Designing a minibinder against the bacterial DNA-binding protein HU

A phenylalanine on one of the strands of HU lay at the centre of the target site, where a loop and the long final helix of a 68-residue minibinder came together. All structures and effects on binding described here were computed, and none was measured.

Target sequence: MNKAEFIDLVKEAGKYNSKREAEEAISAFTLAVETALSKGESVELIGFGKFETAEQKGKEGKVPGSDKTYKTEDKRVPKFKPGKTLKQKVEEGK

Starting binder: GSDDDDDEDWIDLSDNSPVNRAKLRRYRQANEDIVRELRESGNIEEARRWAVMGAIIFATIAIFLERS

The two are predicted to dock like this:
Amino acid sequence: MNKAEFIDLVKEAGKYNSKREAEEAISAFTLAVETALSKGESVELIGFGKFETAEQKGKEGKVPGSDKTYKTEDKRVPKFKPGKTLKQKVEEGK
Amino acid sequence: GSDDDDDEDWIDLSDNSPVNRAKLRRYRQANEDIVRELRESGNIEEARRWAVMGAIIFATIAIFLERS
């Protein structure tokens, strides 16, 4: 499902007067999430899930067949953790 | 499946792989099923809440993946 299809769903479900109002709501929400995650904060949507970051610790090792070693740098990865209701629904559908 | 036990409870927003997209599709379907079941039971206000929140969440995820 593409962005345009989601905008239509938001407009219909939220009873917005126009698609532009729905687009603005999605854009504002997305920007707020990006801003929070850039500060190391999470966005919890109680009952639905939360957006947060996780630190991927750097790793060290040897390149197979070589004397060289490698390192990966610590990195922050954005993630979404589904809440219990969504997780349980997915488990039931299996 | 058992190989991914630590990662099944969350979705990497920077990973546009087929496995991650399949995981997203399952959660999107679950949201739609919740909305449908709430409507069928007469829980119209809760169904609307789930529909709006789900659409916003999955649109936001799609935007993150588009950038990755």
């Amino acid at each position: 499902m593409n962005k345009a299809e989601f905008i239509d769903l938001v407009k219909e479900a939220g009873k917005y007067n126009s698609k532009r109002e729905a687009e603005e709501a999605i854009s504002a929400f997305t920007l707020a999430v990006e801003t929070a995650l850039s500060k190391g904060e999470s966005v919890e949507l109680i009952g639905f899930g939360k957006f947060e970051t996780a630190e991927q610790k750097g790793k060290e090792g040897k390149v197979p067949g070589s004397d060289k070693t490698y390192k990966t740098e610590d990195k922050r990865v954005p993630k979404f953790k589904p809440g219990k209701t969504l997780k349980q629904k997915v488990e039931e559908g299996k | 499946g058992s190989d991914d036990d630590d990662d099944e409870d969350w979705i990497d927003l920077s990973d546009n792989s087929p496995v991650n997209r399949a995981k997203l599709r399952r959660y999107r379907q679950a949201n739609e099923d919740i909305v449908r079941e709430l409507r069928e039971s007469g829980n119209i206000e809760e169904a609307r809440r789930w529909a709006v929140m789900g659409a916003i969440i999955f649109a936001t995820i799609a935007i993150f993946l588009e950038r990755s």

That phenylalanine, target F51, belonged to a hydrophobic surface that included F6, F29, F48 and F80. Binder helix 3 lay across this surface, helix 2 ran past target K89, and the loop after helix 1 made backbone hydrogen bonds to target P78 and F80. Each mutant was built on the best design so far, the incumbent, and compared with it.

Mutant 1. With W10V, the binder was predicted to bind the target more tightly. In this binder loop, tryptophan had rested against target K79 and K81, and valine kept both partners. Nearby, binder L13 gained contact with target F80, although binder D9 exchanged its salt bridge to target K87 for simple packing. Valine is branched at its beta carbon and favors an extended backbone, which may have suited a loop pairing with a target strand. W10V was carried forward.

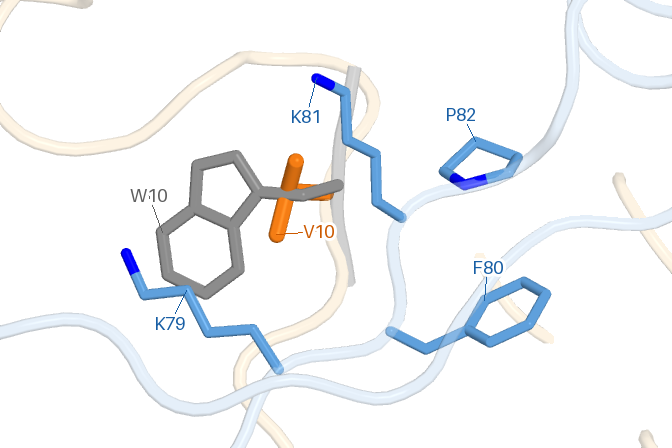
W10V beside target K79, F80, K81 and P82, with the old side chain gray, the new one orange and target residues blue. Here and below, any dashes link polar atoms that lie close in one sampled model; only those that persist from model to model count as bonds in the text.

Mutant 2. The binder bearing I34E and R67Y underperformed the incumbent in the prediction. In helix 2, E34 preserved the isoleucine's packing on target K89 and added a salt bridge to it. At the end of helix 3, however, R67 had formed a salt bridge with target E34, and tyrosine found no lasting partner. The new ion pair may have been a poor trade, since binder E37 already paired with that lysine, but neither substitution was tested alone. Both were dropped.

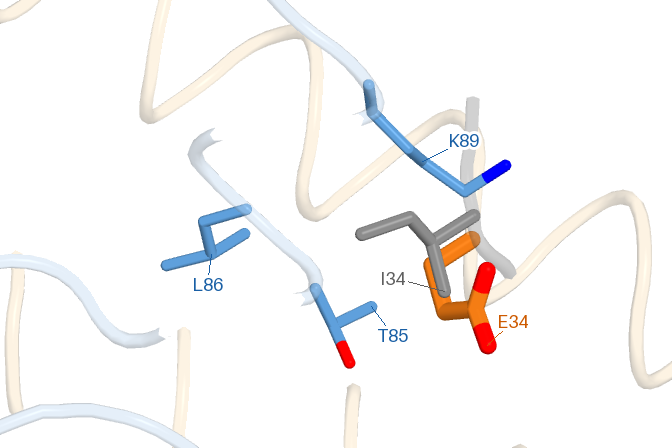
I34E near target T85, L86 and K89.

Mutant 3. Predicted affinity following V52F and I56L turned out higher. Both positions lay in binder helix 3. V52 had made no persistent contact in the incumbent, whereas phenylalanine reached target V10, A13 and G14. L56 kept the isoleucine's contact with target F29 and added target V10 and I26. Alanine and glycine leave room on a helix surface for a ring, so fuller hydrophobic coverage was a plausible explanation. The share of each substitution was unknown, and both entered the incumbent.

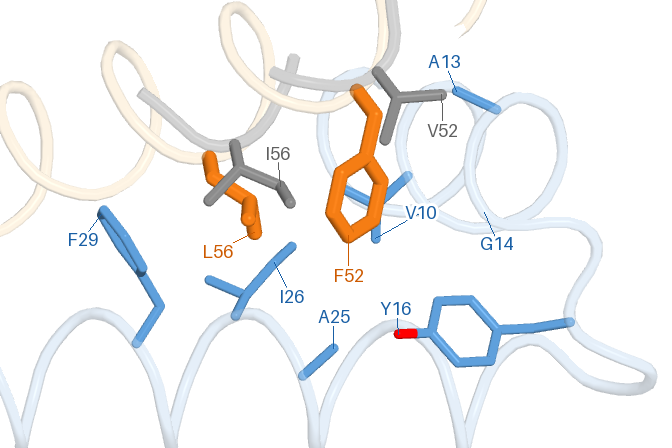
V52F and I56L among target V10, A13, G14, Y16, A25, I26 and F29.

Mutant 4. Here I61T kept modelled binding steady. Threonine at this helix 3 position lay against target F51 and F80, just as isoleucine had. Both side chains are beta-branched, and the similarity of shape may have let a smaller, more polar residue sit against the aromatic rings. With no clear gain, I61 stayed.

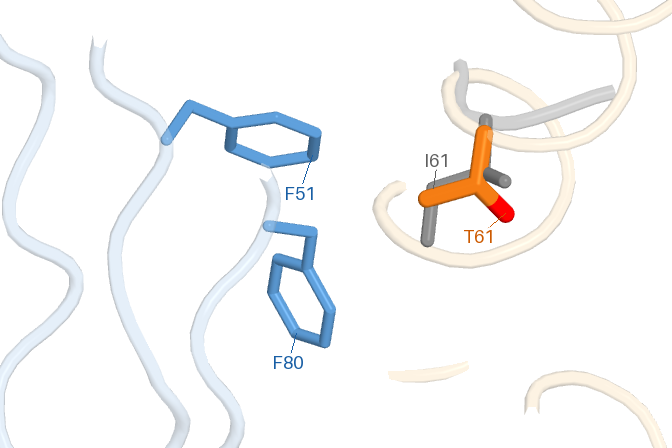
I61T against target F51 and F80.

Mutant 5. With E32R, the binder appeared in the model to bind less tightly. The helix 2 glutamate had only grazed target M1, and arginine held no stable target contact, while binder A55 gained one with target F6. Reversing the charge near the target's amino terminus could have been unfavorable, but such small contact changes did not explain the result. E32 was retained.

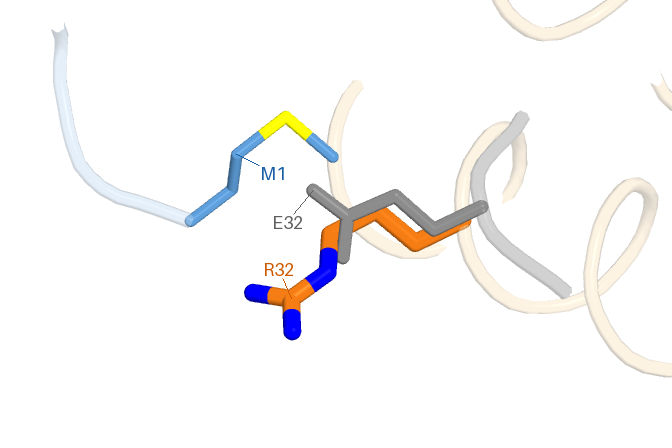
E32R near target M1.

Mutant 6. The binder bearing R28A was predicted to outperform the incumbent. The helix 2 arginine had merely brushed target M1, whereas alanine packed against target F6. Binder L24 also reached F6, and binder D12 gained a hydrogen bond to target Q56, while binder Y27 lost target L86 and K87. Removing a long, charged side chain may have allowed the helix to settle against the ring of F6. R28A was adopted.

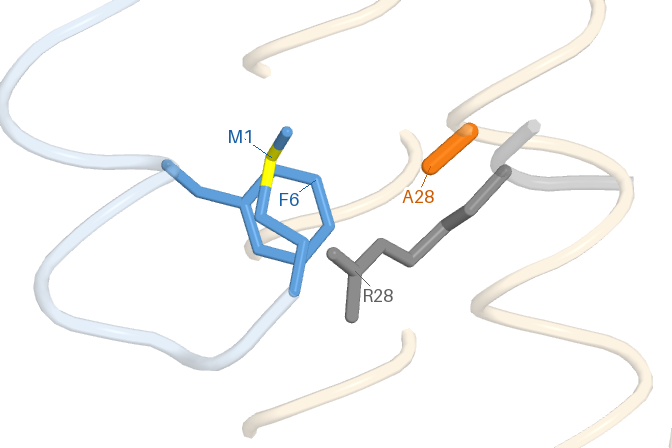
R28A beside target M1 and F6.

Mutant 7. Computed affinity following S2G and D3P was essentially unchanged. Glycine adds backbone freedom and proline restricts it, but these positions at the start of binder helix 1 had no sustained target contact before or after. The incumbent stood.

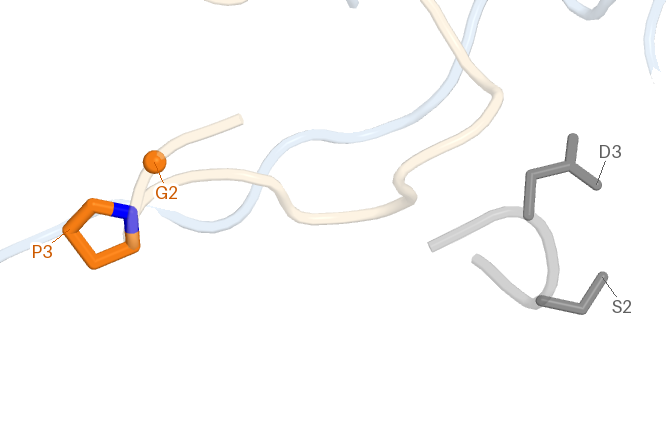
S2G and D3P, with the old binder superimposed on the new pose and no target residue close enough to draw.

Mutant 8. Here D5E left predicted binding where it was. The substitution lengthened an acidic side chain in helix 1, and neither form engaged the target. Binder L24 lost its contact with target F6 at no evident cost, which suggested that this contact was dispensable. D5E was not kept.

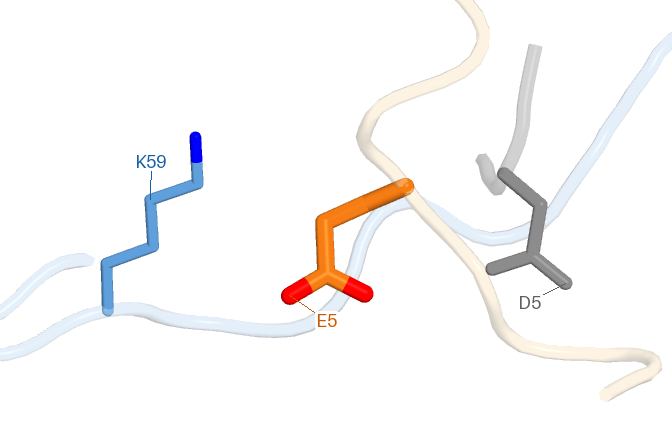
D5E and target K59, with the old binder superimposed on the new pose.

Mutant 9. With D5E and E45R, the binder was expected to bind just as tightly. The second substitution reversed a charge early in helix 3, yet neither position held a target contact in either form, and the rest of the interface stayed the same. Neither was adopted.

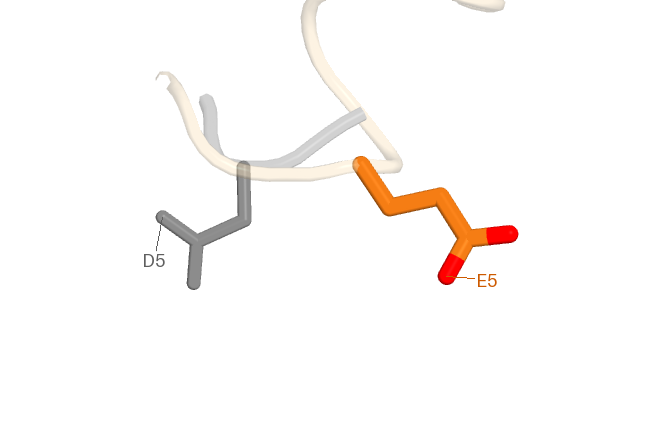
D5E, with no target residue near enough to draw.

Mutant 10. The binder bearing S2G and E32R performed like the incumbent in the model. Position 2 remained out of contact. Binder E32 had lightly touched target M1 and L9, and arginine now packed on M1. Elsewhere, binder R48 gained target A13, while binder A62 and I63 lost target F6 and K3, respectively. The penalty of mutant 5 did not recur, but both the incumbent and the accompanying substitution differed, so no general charge rule followed for position 32. The pair was set aside.

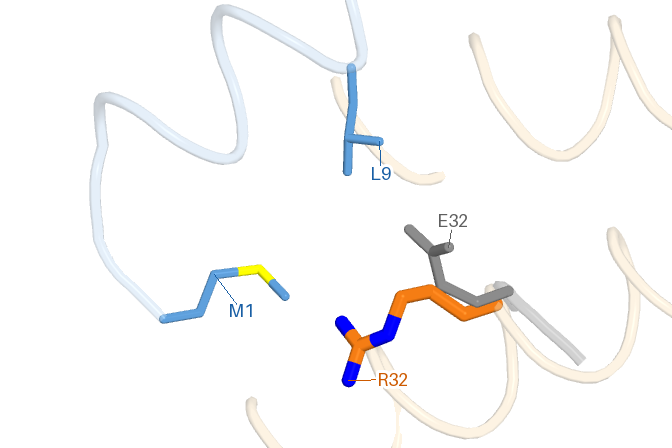
E32R beside target M1 and L9.

Mutant 11. Predicted affinity following E8P and E45R turned out about the same. Neither binder position had a steady target partner before or after. Proline can disrupt a helix, but it seemed to be tolerated in helix 1, which contributed little to the interface. The incumbent was unchanged.

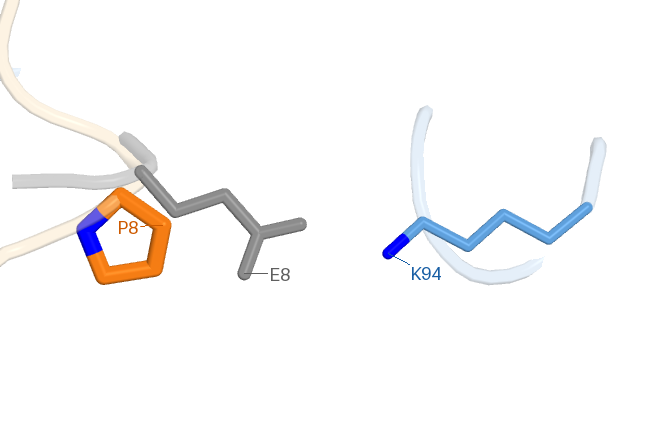
E8P with target K94.

Mutant 12. Here V19R lowered predicted binding. Neither valine nor arginine at this helix 2 position made lasting contact with the target. Elsewhere, binder D9, D12 and L24 lost target P82, Q56 and F6, respectively, while binder I11 and Y27 regained earlier packing. An indirect shift in the binder's pose was possible, but the contacts gave no clear cause. V19 stayed.

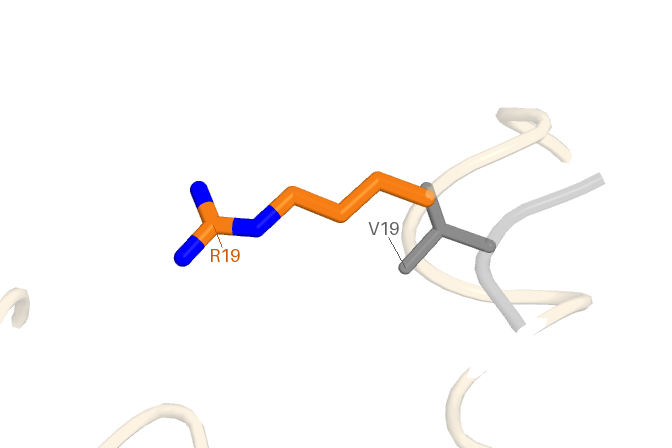
V19R, with no target residue within drawing range.

Mutant 13. With E45R alone, the binder appeared to bind just as tightly in the prediction. Neither side chain engaged the target, and no other contact changed. Together with mutants 9 and 11, this suggested that binder position 45 accepted either charge. The glutamate was left in place.

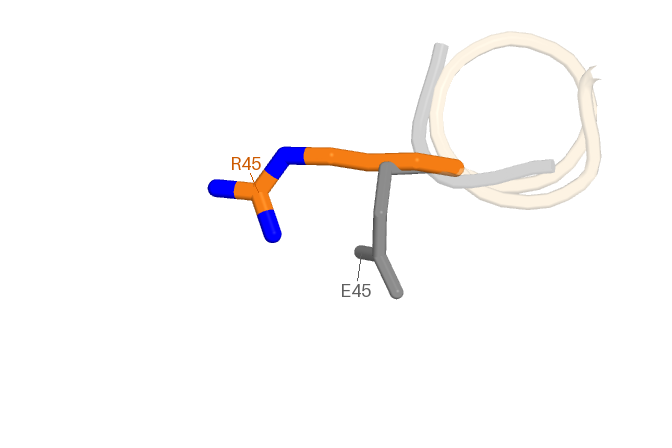
E45R, with no target residue close enough to show.

Mutant 14. The binder bearing I44L was computed to perform like the incumbent. This exchange of isomers early in helix 3 involved no direct target contact. The hydrogen bond from binder D12 to target Q56 disappeared without a clear penalty, so it was probably not essential. I44L was not carried forward.

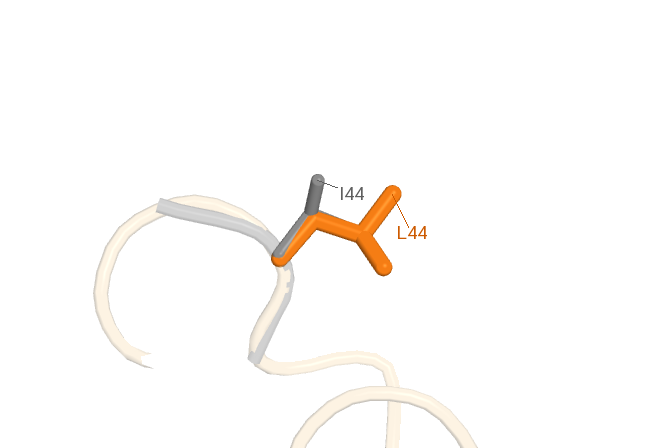
I44L, with no target residue near enough to appear.

Mutant 15. Modelled affinity following S2G alone was unchanged. Neither serine nor glycine at the binder's tip contacted the target, and the intermittent contact between binder L24 and target F6 was again absent. As in mutants 7 and 10, the glycine offered no evident benefit, and S2 remained.

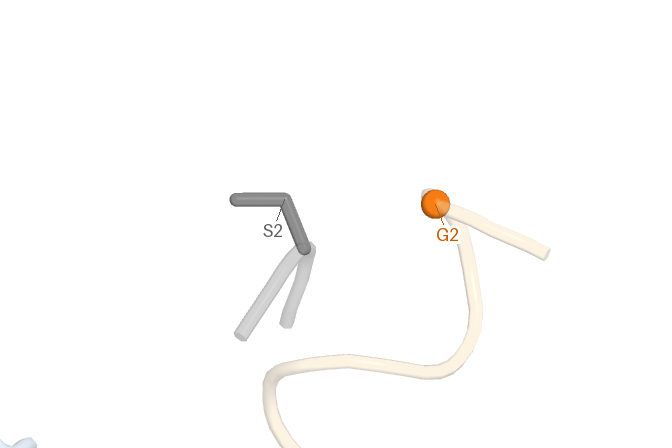
S2G, with the old binder overlaid on the new pose and no target residue close enough to draw.

Mutant 16. Here N31Y and W50V lowered predicted binding sharply. In helix 3, the tryptophan had spanned target G47, F48, T85 and L86, whereas valine reached only F48. In helix 2, asparagine had skimmed target F48 and L86, and tyrosine only skimmed L86. Binder F58 also lost target L86. Removal of the broad indole ring was the likelier cause, although the bulkier residue at position 31 could have contributed, and no mutant separated the two. Both were rejected.

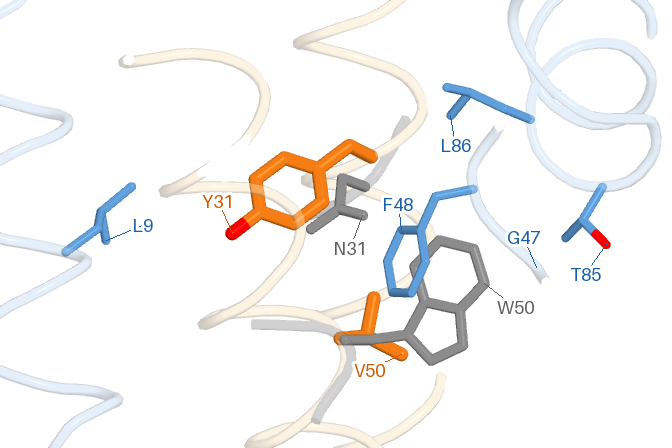
N31Y and W50V among target L9, G47, F48, T85 and L86.

Mutant 17. With I34V, the binder was predicted to bind about as tightly as before. Isoleucine in helix 2 had packed on target T85 and K89, and the shorter valine kept only K89. Binder D33 lost target K89 and binder F58 lost target L86, while binder Y27 gained L86. A smaller nonpolar side chain apparently sufficed against the lysine's aliphatic stem, but I34 was retained.

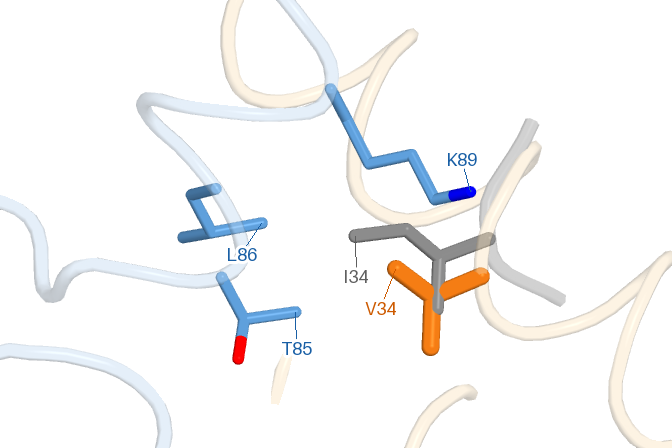
I34V near target T85, L86 and K89.

The best design overall was mutant 6, which carried W10V, R28A, V52F and I56L. It was predicted to bind far better than the starting binder, and its interface was modelled with confidence.

Final binder: GSDDDDDEDVIDLSDNSPVNRAKLRRYAQANEDIVRELRESGNIEEARRWAFMGALIFATIAIFLERS

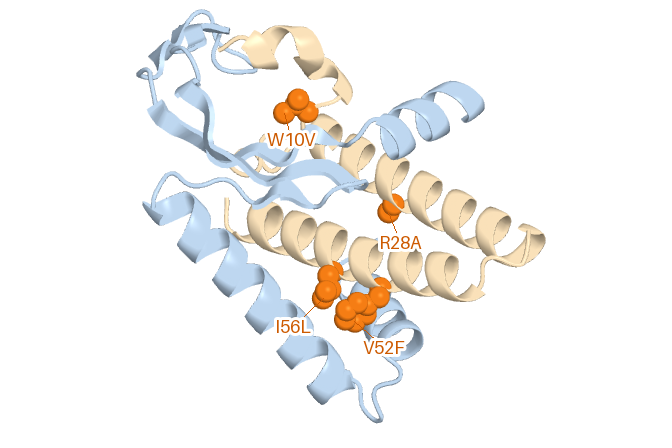
The final complex, with the target pale blue, the binder pale orange and side chains that differ from the start as orange spheres.

Taken together, the predictions favored a largely nonpolar face on binder helix 3. Aromatic W50 bridged target F48 and L86, while F52 with L56 covered the patch from target V10 and G14 to I26 and F29. Binder I57, T60, I61 and F64 extended the interface over target F51, F80 and V33, with T60 hydrogen-bonded to target T30. Of these four, only position 61 was varied, and it tolerated threonine.

Beside this core, the predictions favored smaller side chains: alanine at binder position 28 against target F6, and valine at position 10 in the loop whose I11 and L13 bonded to the target backbone. Isoleucine or valine served at binder position 34, and binder E37 and R67 supplied complementary charges for target K89 and E34. The changes to avoid were above all N31Y with W50V, then I34E with R67Y, V19R and, less consistently, E32R. Substitutions in helix 1 and at binder positions 44 and 45 offered no predicted gain.